# Side-chain changes in a minibinder against a HEPN AbiU2-like protein

The target is a HEPN AbiU2-like domain-containing protein from Paenibacillus sp. CFBP13512, possibly a single domain of it: MDQLFSEIRYAHDKFFVYTYLYNRFVDFPQTQEISSSFFAISMDSLQNDAIIRTAKLFDKGHKSYGTLYKLLNLMEAHLDQFGIVKDEVKDKLASHKIYYQNQEVLINNLLIWRDKHFAHPDKKYFLDKNRINLAEHAPMLVGDLPKLLKTSVEILNFYSYKLFEITYFFKDFQIEHDVDKLFMVFNQHLENN

The starting binder has 63 residues: MKKEEAEELVKALRGKYGFEFTDVDNELLLKLAEEVLEEFDSISEGFLFFMSARIQKKLREAQ

Structure prediction before any mutation:
């Protein structure tokens, strides 16, 4: 349970930092010049890592166990360990499986984004006239990944609480505070120069 | 030509930063890309992020 939450949290935190910084650079375009090469590289890395880590949670490849699918299968195989709440857990397990079935298009699009977005190293990727438009071919909305990850933690928390009385939380406020402080310093610097 | 550069910018944005522009009409995105290109000397992968952010600001102001 702790290791699975760590994987979900790391993907979430990277995407949250990316999204929050992106919106701050949208709101304060004058700050874009302060450390432009650093942030351009850093933002690309955050987006790439968030996509890769989220895809790992659902990847059905040979070296991957599809961590969230495996969680549900493990809970189903060990229903008897829940004792008197077994029937409640069985009903919840069915609803959780349906949730991920309903996310199949989003999950498949995520895997396409991982494969196509990172399958082209530094060669002629941008000059390839056969380049696929990812937004058209595998559409995803900016809110889709945060919702998927948040719901996955709620699903994990149901089983973790029933088995171990453990509940996991994201700490978004710490990231918001750090980024807001960073942009306060940026704007103060621009005012003094 | 600016129109040809704007078409390449739109392709790059939909490929690398498509999350931000999935719902955006292609003609509107092309127009905003032309406007933003007047603000930059050249297109490079290192600047795609900031061009994305400038285009997004113009989108939000138009709505």
């Amino acid at each position: 349970m702790d290791q699975l939450f760590s994987e979900i949290r790391y993907a979430h935190d990277k995407f949250f930092v990316y999204t929050y910084l992106y919106n701050r650079f949208v709101d304060f375009p004058q700050t874009q010049e302060i450390s432009s090469s650093f942030f351009a590289i850093s933002m690309d890395s955050l987006q790439n890592d968030a996509i890769i880590r989220t895809a790992k949670l659902f990847d059905k490849g040979h070296k991957s166990y599809g961590t969230l699918y495996k969680l549900l299968n493990l809970m189903e195989a060990h229903l008897d360990q829940f004792g008197i709440v077994k029937d409640e857990v069985k009903d919840k397990l069915a609803s959780h499986k349906i949730y991920y079935q309903n996310q199949e298009v989003l999950i498949n699009n995520l895997l396409i984004w991982r494969d196509k977005h990172f399958a082209h190293p530094d060669k002629k990727y941008f000059l390839d006239k056969n380049r696929i438009n990812l937004a058209e071919h595998a559409p995803m909305l900016v809110g889709d990944l945060p919702k998927l990850l948040k719901t996955s933690v709620e699903i994990l928390n149901f089983y973790s609480y029933k088995l171990f009385e453990i509940t996991y939380f994201f700490k978004d406020f710490q990231i918001e505070h750090d980024v807001d402080k960073l942009f306060m310093v940026f704007n103060q610097h621009l005012e003094n120069n | 030509m600016k129109k040809e550069e704007a078409e390449e910018l739109v392709k790059a944005l939909r490929g690398k930063y498509g999350f931000e522009f999935t719902d955006v009409d292609n003609e509107l995105l092309l127009k905003l890309a032309e406007e933003v290109l007047e603000e930059f000397d050249s297109i490079s992968e290192g600047f795609l992020f900031f061009m994305s952010a400038r285009i997004q600001k113009k989108l939000r102001e138009a709505q």

The site is largely helical. The binder's helix 3 lies against target Y22, F25, V26 and Q32, while helix 1 and the following loop reach target D44, W113 and the stretch from N133 to L141. Every structure and binding outcome here comes from computation rather than experiment.

## R to H at position 14, G to L at 46, F to D at 50

In this mutant, predicted recognition of the target is far poorer than at the start. No reliable pose emerges. Binder F50 originally rests on target F25, Q32 and S36, so burying a charge there may be costly, though the three changes cannot be separated.

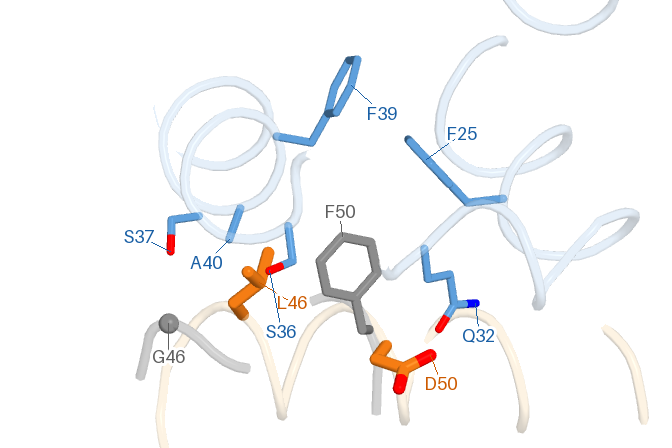
Changes 46 and 50 overlaid on the earlier pose near target F25, Q32 and A40, with old side chains gray, new ones orange and target residues blue. Throughout, dashed lines are the polar contacts of just the one model drawn; the description keeps to bonds found in a majority of the models.

## R to V at position 14, F to I at 19, T to E at 22

With these changes, interaction is expected to be strongly disfavoured. The placement is uncertain, but losing the binder's F19 ring against target W113 and M140 is one plausible cause.

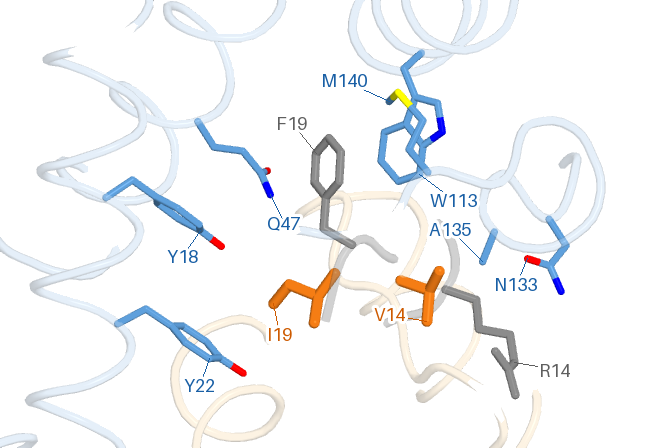
Changes 14 and 19 overlaid on the earlier pose near target W113, A135 and M140.

## K to W at position 11, E to D at 45, F to H at 47

Swapping these in is predicted to leave an about equally good binder. The tryptophan meets target N133, while the two new helix 3 residues make no lasting contact. The start remains the running best.

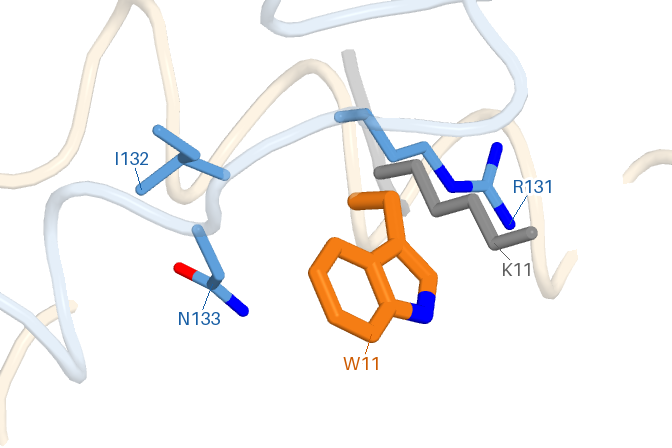
K to W at position 11, beside target R131, I132 and N133.

## G to S at position 15, Q to T at 56, K to R at 57

Modelled recognition is better, and this mutant becomes the running best. In helix 1, serine adds a hydrogen bond to the target I132 backbone. In helix 3, threonine bonds to target Y22 and arginine to the backbone of target V26 and D27, both preserving earlier packing. Any of these bonds may contribute.

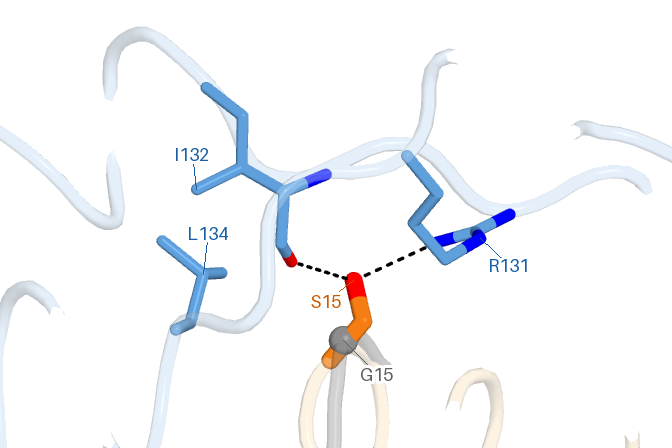
G to S at position 15, beside target R131, I132 and L134.

## E to F at position 20

Under this change, interaction is predicted to be favoured, and it is carried forward. The helix 1 glutamate lies against target Y22 alone, whereas phenylalanine also reaches target Y18 and V142. A nonpolar ring probably suits this aromatic, hydrophobic patch better than a carboxylate.

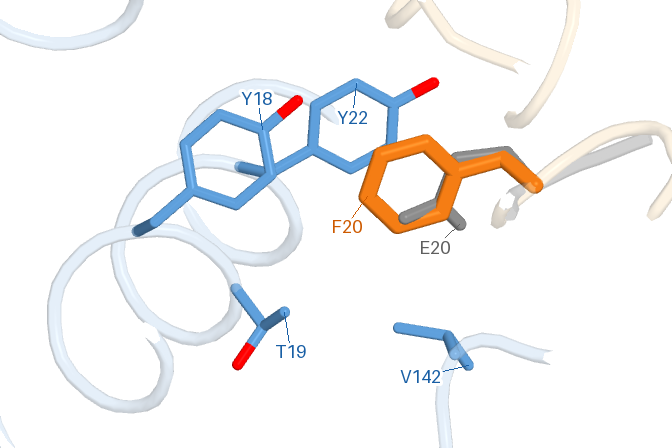
E to F at position 20, beside target Y18, Y22 and V142.

## F to A at position 49, F to Y at 50, R to N at 60

These swaps are expected to leave a much weaker binder. Alanine gives up packing on target Y22, F25 and M43, tyrosine sits against target P29 and Q32 without reaching F25, and asparagine loses the hydrogen bond to target N23. Together they probably loosen helix 3.

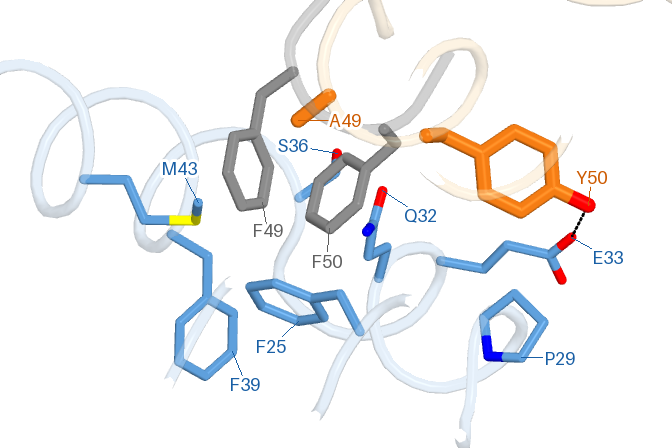
Changes 49 and 50, beside target F25, Q32 and M43.

## E to W at position 8, K to P at 11, A to Q at 53

Computed recognition is far poorer here. Tryptophan reaches target K123 and L127, and glutamine bonds to target Q32, but binder R14 loses its backbone bond to target A135. Proline may distort helix 1 enough to outweigh the additions.

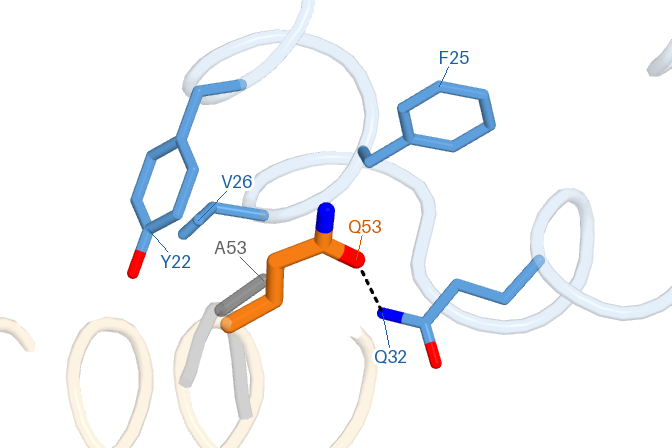
A to Q at position 53, beside target Y22, F25, V26 and Q32.

## A to Y at position 12, R to Y at 14, G to I at 18

In this mutant, interaction is predicted to be heavily disfavoured. Isoleucine settles on target W113 while binder F19 loses that contact, suggesting crowding along helix 1. Position 14 also forfeits its backbone bond to target A135.

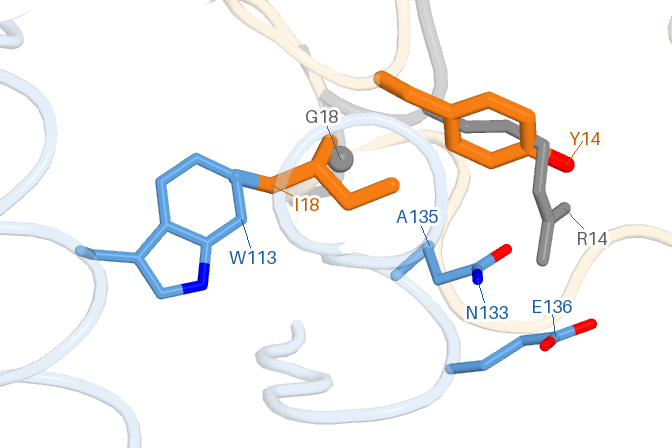
Changes 14 and 18, beside target W113, N133 and A135.

## F to L at position 20

Swapping in leucine is predicted to weaken binding. It retains target Y22 and V142 but misses Y18, so hydrophobicity alone seems insufficient: the ring's reach and flat face probably matter.

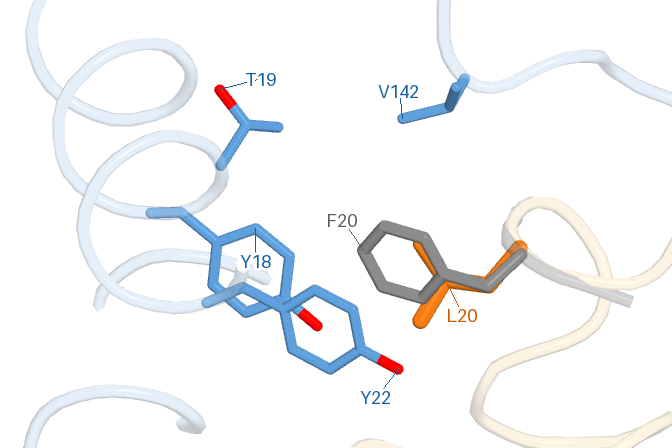
F to L at position 20, beside target Y18, Y22 and V142.

## R to H at position 14, K to Q at 16, F to Y at 19

Predicted recognition is essentially intact, and the running best stands. Histidine preserves the backbone bond to target A135, glutamine trades the salt bridge with target D44 for a hydrogen bond, and tyrosine bonds to target Y18 and Q47. Gains and losses may cancel.

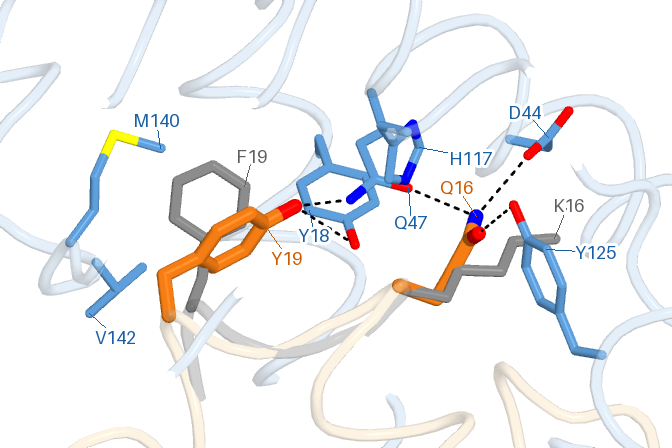
Changes 16 and 19, beside target Y18, D44 and Q47.

## F to I at position 20, R to S at 54, R to M at 60

Under these changes, modelled interaction is strongly disfavoured. Isoleucine holds only target Y22, and removing the arginines costs hydrogen bonds to target Q32 and N23. Both helices lose contacts, so the penalty may be shared.

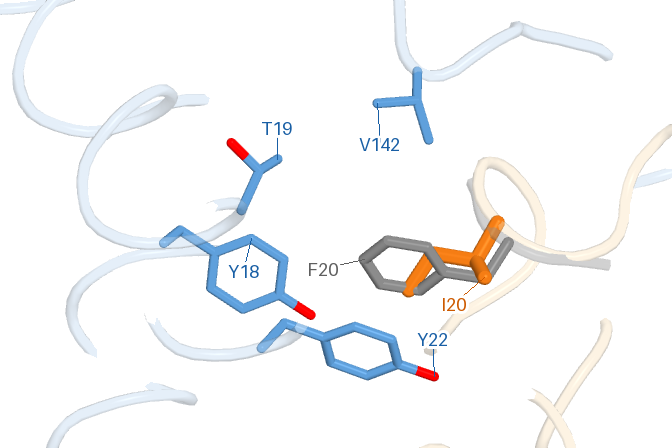
F to I at position 20, beside target Y18, Y22 and V142.

## R to G at position 14, F to L at 49, A to I at 53

These swaps are predicted to give a stronger binder, the new running best. Glycine makes backbone bonds to target L134 and A135, which require no side chain. Leucine keeps target Y22 and M43 while exchanging F25 for A40. Isoleucine meets target Y22, F25 and V26 just as alanine does, perhaps filling the space better.

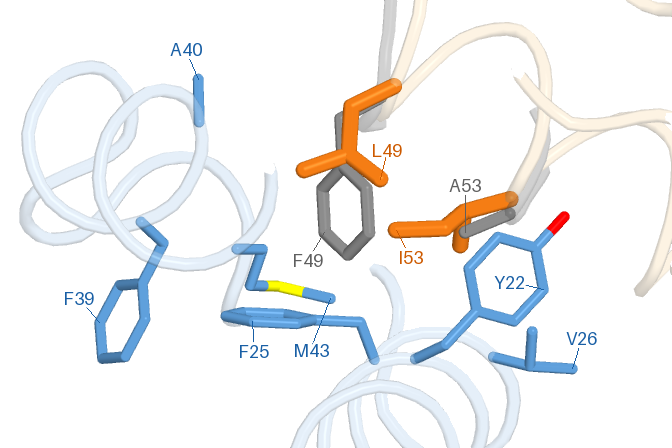
Changes 49 and 53, beside target Y22, F25, V26 and M43.

## T to I at position 22, F to K at 47, I to V at 55

Computed recognition improves, and all three changes are kept. In the loop, isoleucine sacrifices a hydrogen bond to the target M140 backbone but still covers P139, M140 and L141, a nonpolar surface that may suit it. Binder K47 and V55 make no persistent contact, leaving their roles unexplained.

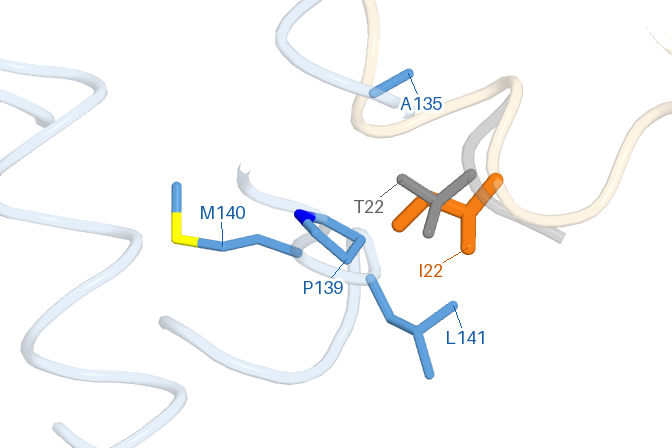
T to I at position 22, beside target P139, M140 and L141.

## G to L at position 14, F to R at 20, I to V at 22

Here interaction is expected to be disfavoured. The binder shifts, leucine and valine disengage, and binder K16 loses its salt bridge to target D44. Arginine only grazes the target, probably a poor match for the patch that phenylalanine covers.

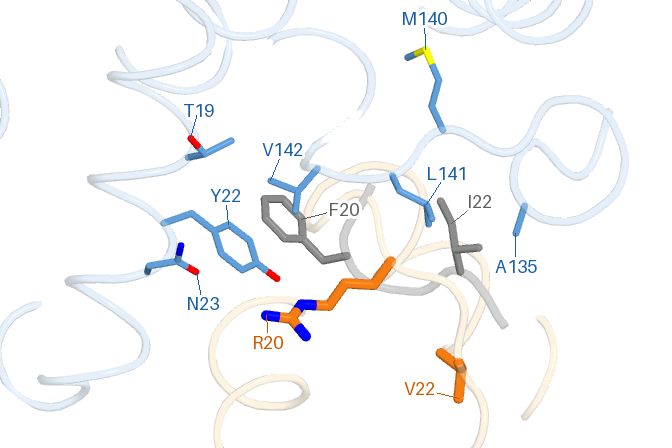
Changes 20 and 22, beside target Y22, M140 and V142.

## E to A at position 8

Swapping in alanine is predicted to leave a far weaker binder. In the running best, this helix 1 glutamate leans on target F126 and L127, which alanine does not reach. Binder S15 also loses a bond to target H117. Since E8 lacks steady contact in an earlier design, packing may explain only part of the drop.

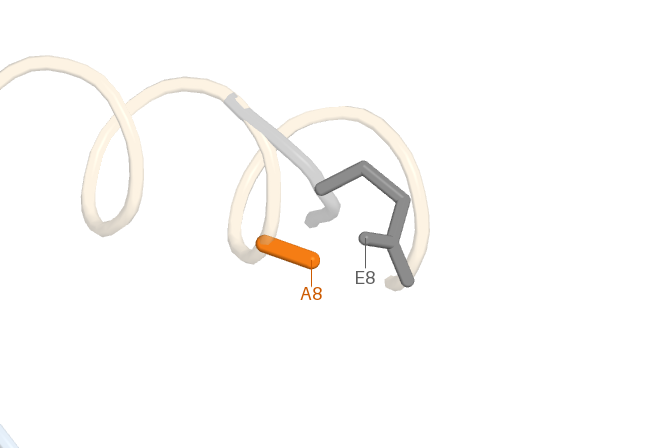
E to A at position 8, with the old binder overlaid on the new pose and no target residue near enough to draw.

## V to E at position 10, F to S at 20, R to Q at 57

Modelled recognition is much poorer in this mutant. Serine merely brushes target Y22, and glutamine lacks arginine's bonds to the backbone of target V26 and D27. Both losses plausibly matter, while position 10 stays peripheral.

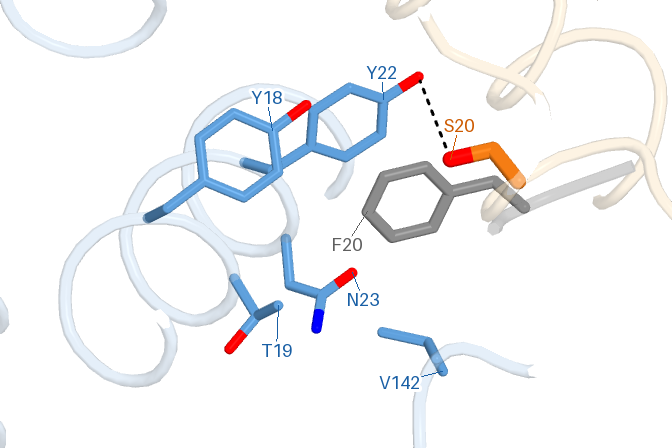
F to S at position 20, beside target Y18, Y22 and V142.

## S to N at position 15, F to L at 21, F to M at 50

With these changes, interaction is predicted to be disfavoured. Asparagine bonds to the backbone of target I132 and L134, but neighbouring binder G14 loses its bond to target A135. Methionine misses target F25, and leucine makes no steady contact. The losses apparently outweigh the new bonds.

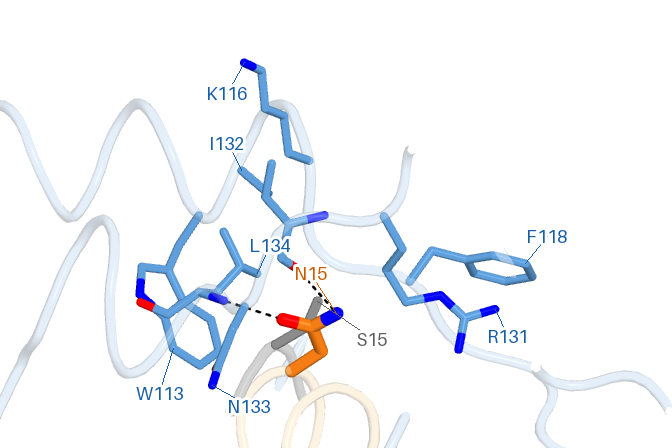
S to N at position 15, beside target I132, N133 and L134.

## What the target wants from a binder

The overall best is the mutant that adds I22, K47 and V55 to the retained G14, S15, F20, L49, I53, T56 and R57. It is predicted to bind far better than the start, with a confidently modelled interface.

Its sequence is: MKKEEAEELVKALGSKYGFFFIDVDNELLLKLAEEVLEEFDSISEGKLLFMSIRVTRKLREAQ

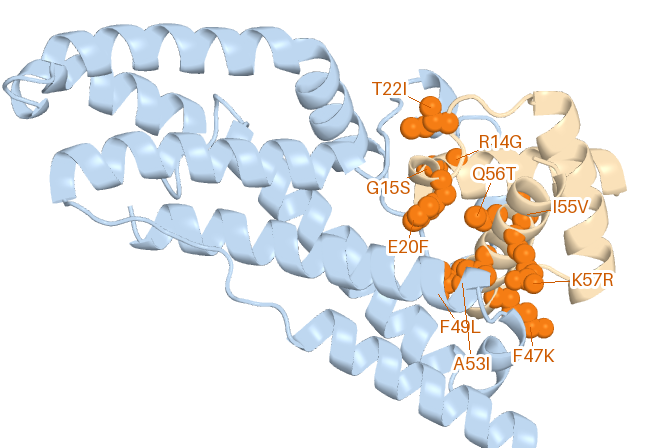
The final complex, with the target pale blue, the binder pale orange and side chains that differ from the start as orange spheres.

In helix 1, the predictions favour aromatic rings at position 19, against target W113 and M140, and at position 20, against target Y18, Y22 and V142. They also favour glutamate over alanine at 8, a polar partner for target D44 at 16, and a backbone at 14 that can bond to target A135. Only positions 8 and 20 are tested alone, so the other preferences are less certain.

Elsewhere, the favoured binder puts isoleucine at loop position 22 and hydrophobic side chains at 49, 50 and 53, over target Y22, F25, V26 and M43. Binder S52, T56, R57 and R60 border that patch with hydrogen bonds.

The predictions argue against aliphatic, small or charged residues at 20 and, more tentatively, against proline in helix 1, bulk at 18, alanine at 49, and giving up F50 or the helix 3 arginines.